User: How can a small protein grip a site made of an exposed strand edge, which offers backbone hydrogen bonds, and a neighbouring helix that mixes greasy and charged side chains? The target is a DUF6911 family protein from Enterobacteriaceae, and the binder is an 85-residue minibinder.

Target: MDWKKGTLTLDILNSGDDSAEMLQVRTENDYYLITLGEIVEDEYQVRTYWDSSKPDIGMVILGDYWPESQLTKDCELIVKILKEFFDTGNVSKELLN

Starting binder: NPARGFPLRVSGEDEDGNTTSVKAKLSSKSRSIPLDEVRSNIKGEEFVADGPYSPEESEKIIKKLSKKNPLFRKIIKFLRRIFSN

Backbone model:
Amino acid sequence: MDWKKGTLTLDILNSGDDSAEMLQVRTENDYYLITLGEIVEDEYQVRTYWDSSKPDIGMVILGDYWPESQLTKDCELIVKILKEFFDTGNVSKELLN
Amino acid sequence: NPARGFPLRVSGEDEDGNTTSVKAKLSSKSRSIPLDEVRSNIKGEEFVADGPYSPEESEKIIKKLSKKNPLFRKIIKFLRRIFSN
Repeated sequence: MDWKKGTLTLDILNSGDDSAEMLQVRTENDYYLITLGEIVEDEYQVRTYWDSSKPDIGMVILGDYWPESQLTKDCELIVKILKEFFDTGNVSKELLN
Repeated sequence: NPARGFPLRVSGEDEDGNTTSVKAKLSSKSRSIPLDEVRSNIKGEEFVADGPYSPEESEKIIKKLSKKNPLFRKIIKFLRRIFSN
């Protein structure tokens, strides 16, 4: 991605019951935060990238505090997640928890 | 639904608070991006192109807007990268 600082949001319009609602990528300083929103049992749920090898020391991305365990510098992983979302309407729980 | 061509809204915001959104029917089997709607707010200037547009009309709009709207250009580049696989 050629996004250095900012937000990219994908919203699925008229999604079925098995589709997620949205996928959002926030980026600043070569870090990426990626979140998926979905409706589960009538509740909006958010899933994120998670790396248990990283400390829960936080940093600020686009004005909000985020633990480093939810961030990645791996742009190719972000593209992989975006392609899966586009192709299937959701993302596997192995990629976003 | 691989390759089913979901209607999607793809939105971006840059570091200056500029926004652009694109509503399109996308398919992994086609490299065209048939636009249904483009909306933007660039330095306070609002723009709306309401579709749906044919693939040929969409390509003309994409060429025109990509020259003057860097955020729109980034969104289109992203969508084309997803299709190149």

Model: The starting binder pairs its first strand with the target's, from T7 to L13, and lays its second helix against target W3, V79, L82 and F86. Nothing here is measured: the structures and all effects on binding come from a model.

User: What does L71→W do in the binder's second helix?

Model: It makes a poorer predicted binder. Leucine packs against target W3; tryptophan keeps that contact and reaches target L8 too. The extra contact doesn't explain the decline, though the large ring may fit awkwardly.

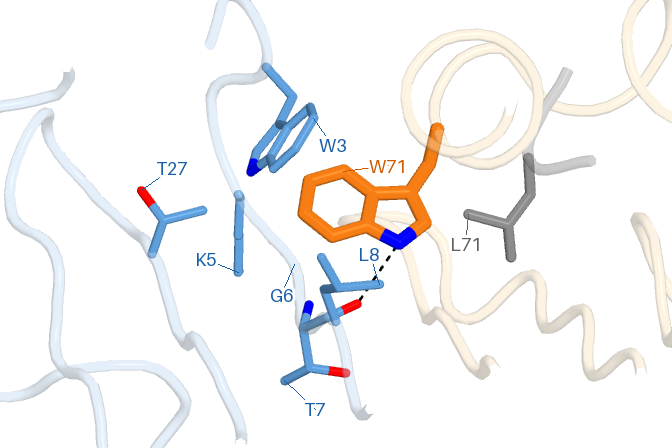
L71→W near target W3 and L8, with the old side chain gray, the new one orange and target residues blue. The close-ups each come from a single predicted structure, whose polar contacts are dashed; the text follows the consensus of the predictions, so the two can differ.

User: And P2→M, in the N-terminal loop?

Model: This mutant is a far poorer predicted binder, with no reliable placement on the target. The proline makes no consistent target contact, so any role is probably indirect, perhaps restraining the backbone.

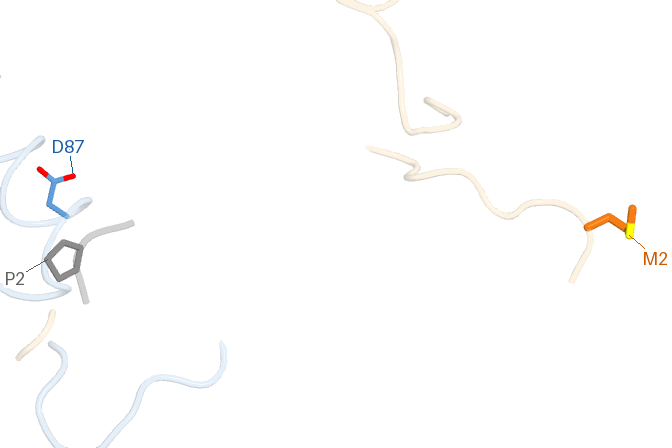
P2→M overlaid on the starting pose, near target D87.

User: What about reversing a charge with K77→E?

Model: Predicted binding is about the same. A salt bridge from the second helix to target D2 gives way to two neighbouring negative charges, which suggests that this pairing contributes little.

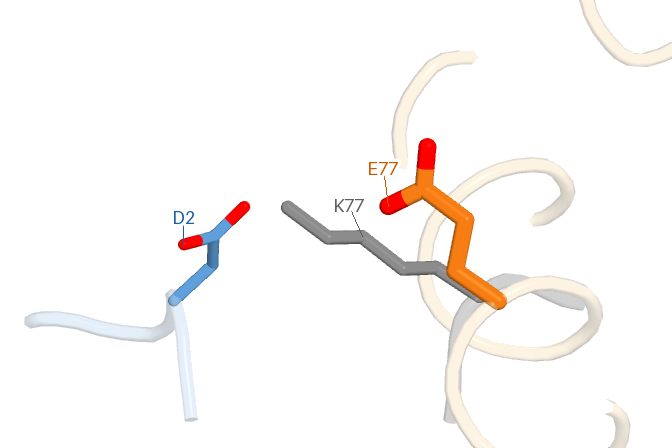
K77→E beside target D2.

User: How does L26→E fare in the second strand?

Model: It is a far poorer predicted binder. Leucine rests against target F86, whereas the mutant finds no convincing pose. Burying a carboxylate against that ring would probably cost too much in lost hydration.

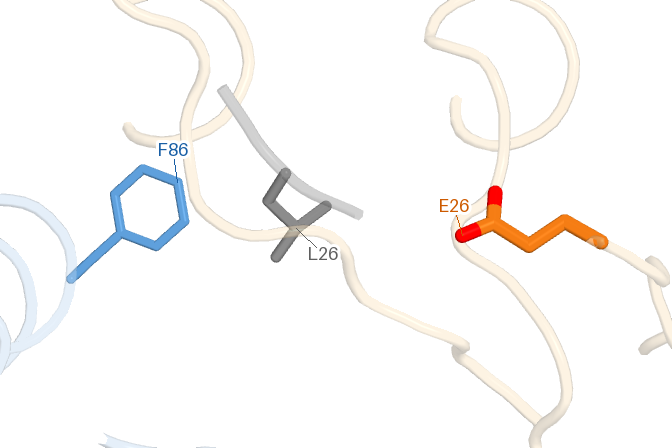
L26→E overlaid on the starting pose, near target F86.

User: What happens with L8→H in the first strand?

Model: The result is a far poorer predicted binder. Leucine nestles against target I12 and F86, and with histidine the complex becomes uncertain. A polar ring seems ill suited to that greasy patch.

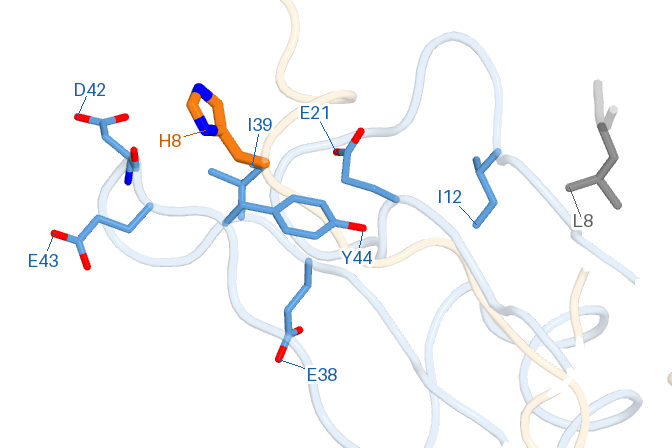
L8→H overlaid on the starting pose, with target I12, E21 and Y44 among the residues drawn.

User: Further along that strand, G12→A?

Model: Predicted binding hardly moves. Glycine only grazes target W3, T7 and L8. Alanine's methyl packs against W3, but binder L71 and I75 lose touch with that ring, so the changes may cancel.

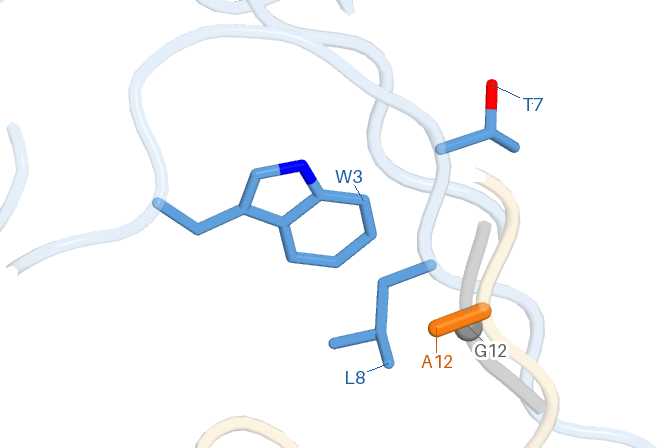
G12→A near target W3, T7 and L8.

User: And N1→S?

Model: It is a comparable predicted binder. The terminal asparagine merely brushes target D87 and serine has no lasting contact, so there seems little to lose.

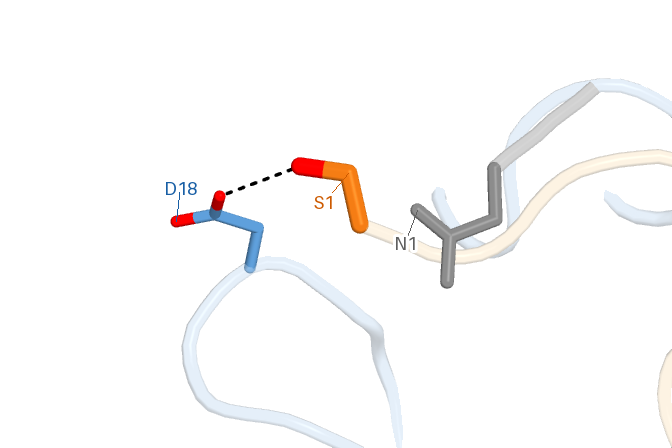
N1→S near target D18, with the old binder overlaid on the new pose.

User: What does the loop mutation S28→Y do?

Model: It gives a poorer predicted binder. Serine has no regular partner on the target, while tyrosine packs against target F86 and D87 and hydrogen-bonds to the latter. Those gains leave the result unexplained.

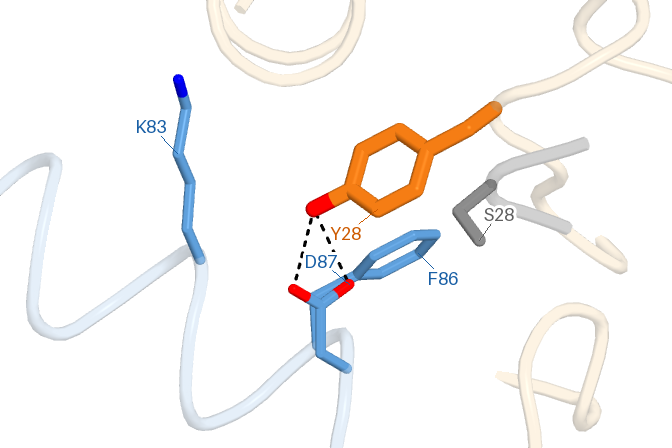
S28→Y near target K83, F86 and D87.

User: How about L71→F?

Model: This is a poorer predicted binder. Phenylalanine meets target W3 as leucine does, while binder I75 loses its contact there. With both aromatic replacements falling short, leucine's smaller, more flexible side chain probably fits better.

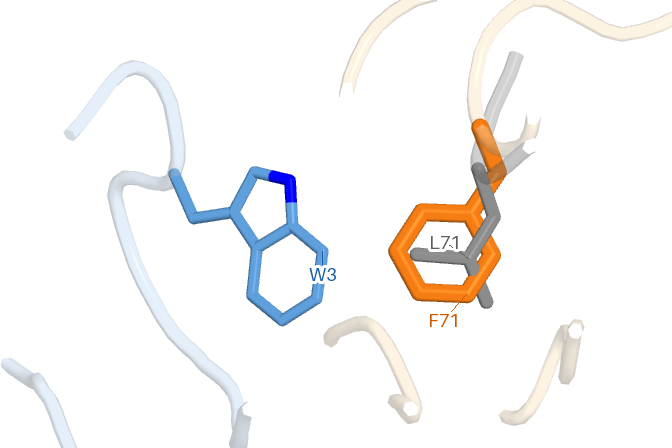
L71→F beside target W3.

User: And L8→N?

Model: Asparagine makes a far poorer predicted binder, and no dependable pose replaces leucine's packing against target I12 and F86. Its amide is close to leucine in size, so, taken with histidine, it points to polarity as the problem.

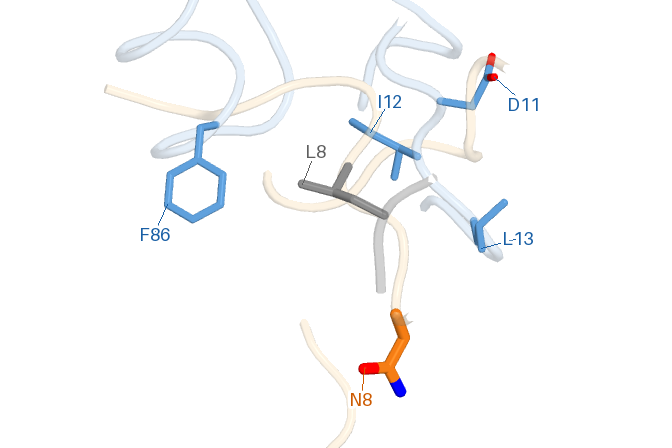
L8→N overlaid on the starting pose, near target I12 and F86.

User: What about F83→L, late in the second helix?

Model: It is a far poorer predicted binder. Phenylalanine sits against target F86, but with leucine the model cannot settle on a complex. Hydrophobicity alone appears insufficient here.

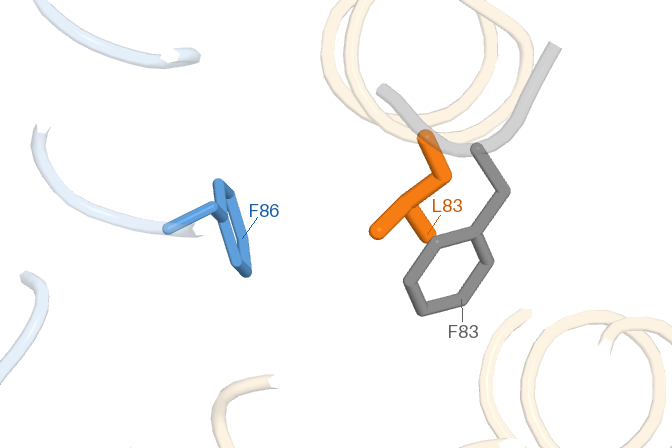
F83→L beside target F86.

User: What does E13→T do in the first strand?

Model: It yields a better predicted binder and becomes the current lead. Glutamate pairs with target T7 through the backbone alone. Threonine keeps that pairing and adds hydrogen bonds to T7's side chain and backbone, plus one from its own backbone to target W3. A short, strand-favoring residue with a hydroxyl plausibly suits this polar edge.

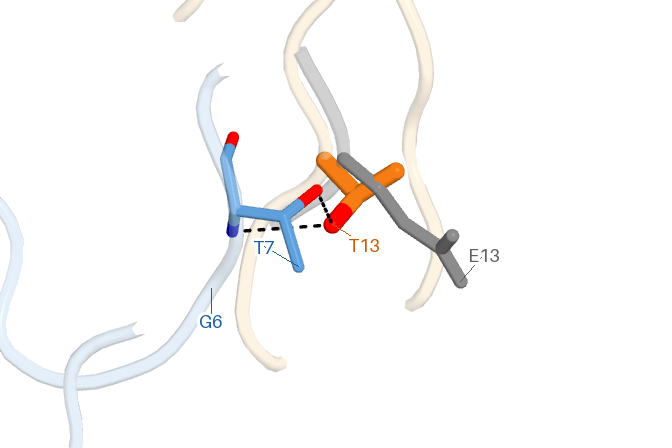
E13→T beside target G6 and T7.

User: On that lead, how does F83→I fare?

Model: It is a far poorer predicted binder, with no trustworthy pose to replace the packing against target F86. Since leucine behaves alike, the position probably needs the ring's size or flat shape.

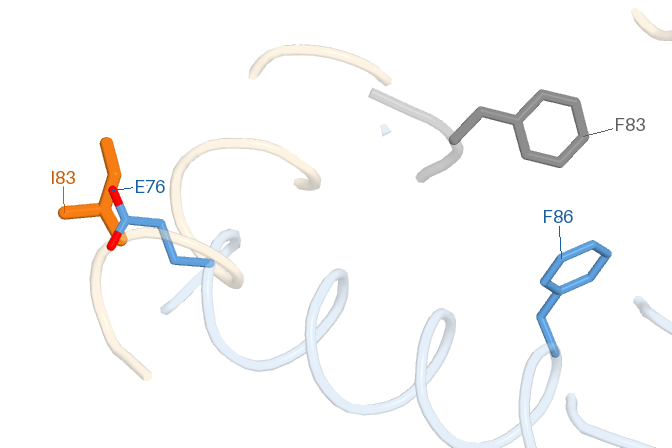
F83→I overlaid on the lead's pose, with target E76 and F86.

User: And I42→V in the third strand?

Model: Predicted binding matches the lead's, more or less. Neither residue engages the target consistently, and the binder apparently tolerates losing one carbon.

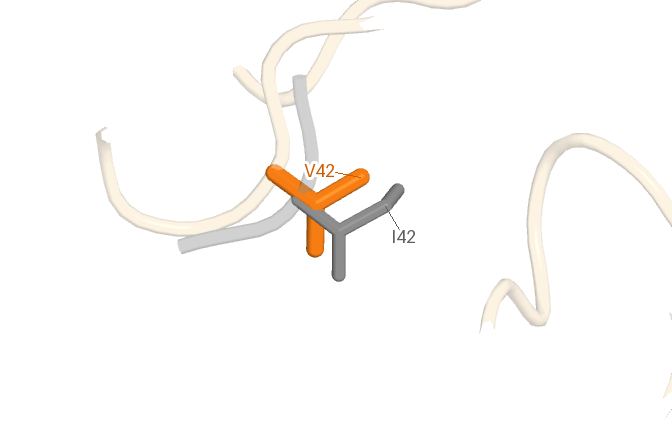
I42→V, with no target residue close enough to draw.

User: What about I75→V in the second helix?

Model: It is a similar predicted binder. In the lead, isoleucine only skims target W3; valine packs against it, to no evident benefit.

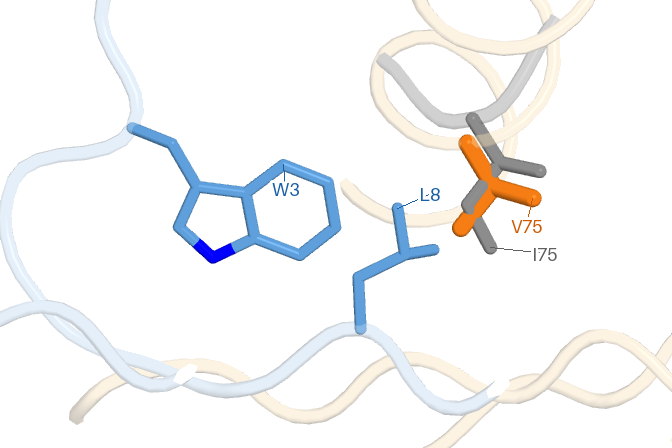
I75→V near target W3 and L8.

User: And K23→Y in the second strand?

Model: The prediction is essentially unchanged. Tyrosine lies against target L13 just as lysine does. Salt bridges appear from binder R9 to target D11 and binder R81 to target E76, without a net gain.

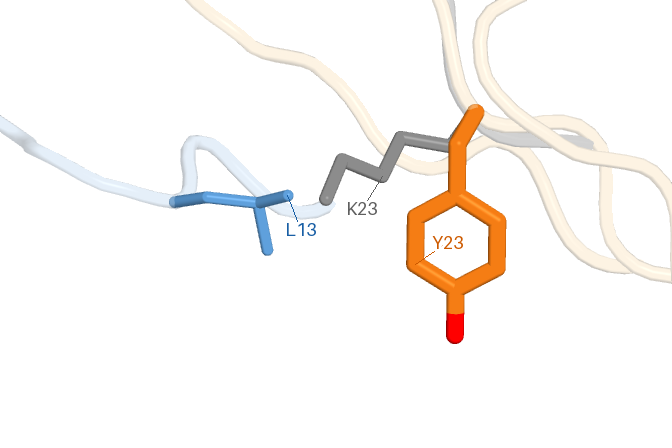
K23→Y beside target L13.

User: What does S11→W do?

Model: It produces a far poorer predicted binder with no well-defined pose. Serine sits within the paired strand, its backbone bonded to target T9. Tryptophan has the same backbone groups, so its bulk may be what disrupts the pairing.

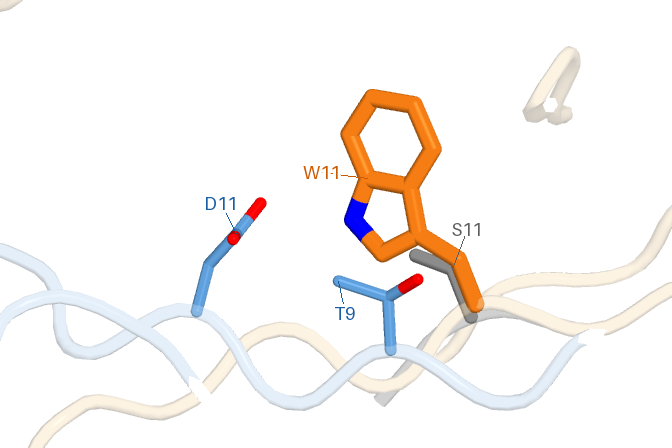
S11→W overlaid on the lead's pose, near target T9 and D11.

User: How about F6→M, early in the first strand?

Model: It is neither a better nor a poorer predicted binder. Phenylalanine contacts target F86, while methionine lies against target I12. Binder A3 and R4 move onto F86, and R4 forms a salt bridge with target D87, perhaps compensating.

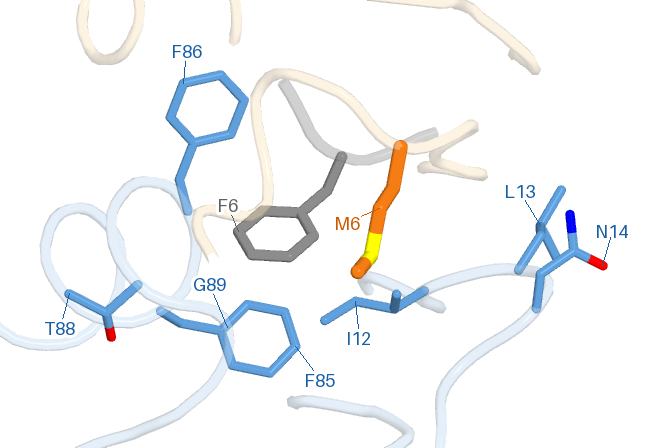
F6→M near target I12, F85 and F86.

User: And its neighbour, P7→L?

Model: This mutant is a far better predicted binder and becomes the current lead. Proline pairs with target L13 and packs against L13 and N14. Leucine instead pairs with target D11, as the strand slides two residues along. Binder G5 takes over the bond to L13, F6 reaches target L10, and R4 meets target G89, while binder L8 leaves target I12 and F86. Proline lacks a backbone NH, so restoring that donor plausibly permits the new alignment.

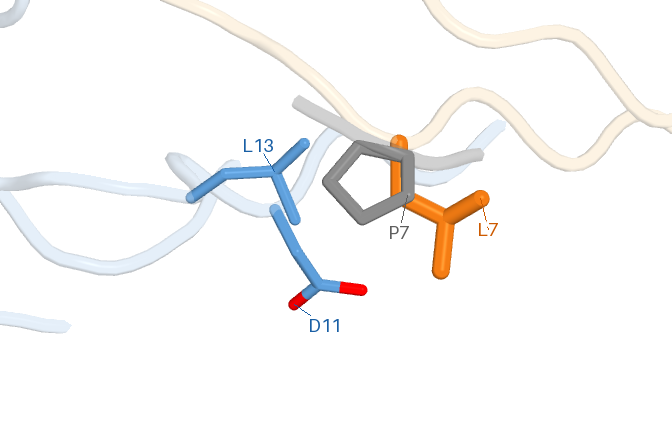
P7→L near target D11 and L13, with the old binder overlaid on the new pose.

User: Which design is best overall?

Model: The one carrying E13→T + P7→L, a far better predicted binder than the start, with a confidently modelled interface. After the shift, binder T13 pairs with target K4 and K5, and binder S11 takes over target T7.

Final binder: NPARGFLLRVSGTDEDGNTTSVKAKLSSKSRSIPLDEVRSNIKGEEFVADGPYSPEESEKIIKKLSKKNPLFRKIIKFLRRIFSN

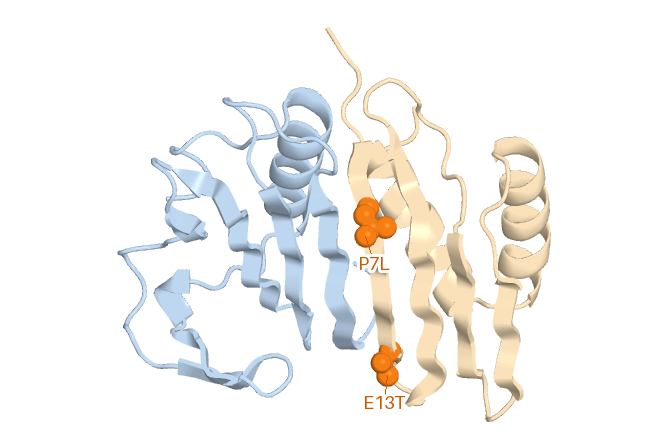
The final complex, with the target pale blue, the binder pale orange and the mutated side chains as orange spheres.

User: So what does this target want from a binder?

Model: The predictions favor a continuous, proline-free stretch of strand pairing with target K4 to L13, through binder G5, L7, R9, S11 and T13. Small hydroxyl-bearing side chains suit positions 11 and 13.

Beside that strand, they favor hydrophobic cover. Binder F6, L8 and V10 share the patch at target L8, L10 and I12. Binder L26 and an aromatic F83 meet target F86, F78 and I82 cover target V79 and L82, and leucine at 71 sits against target W3. Of these, V10, F78 and I82 rest on modelled contacts alone.

They disfavor polar residues at binder positions 8 and 26, tryptophan at 11, aromatics at 71, leucine or isoleucine at 83, tyrosine at 28 and methionine in place of P2, though all those comparisons precede the strand shift. Peripheral salt bridges seem to matter little, and extra contacts alone do not make a better predicted binder.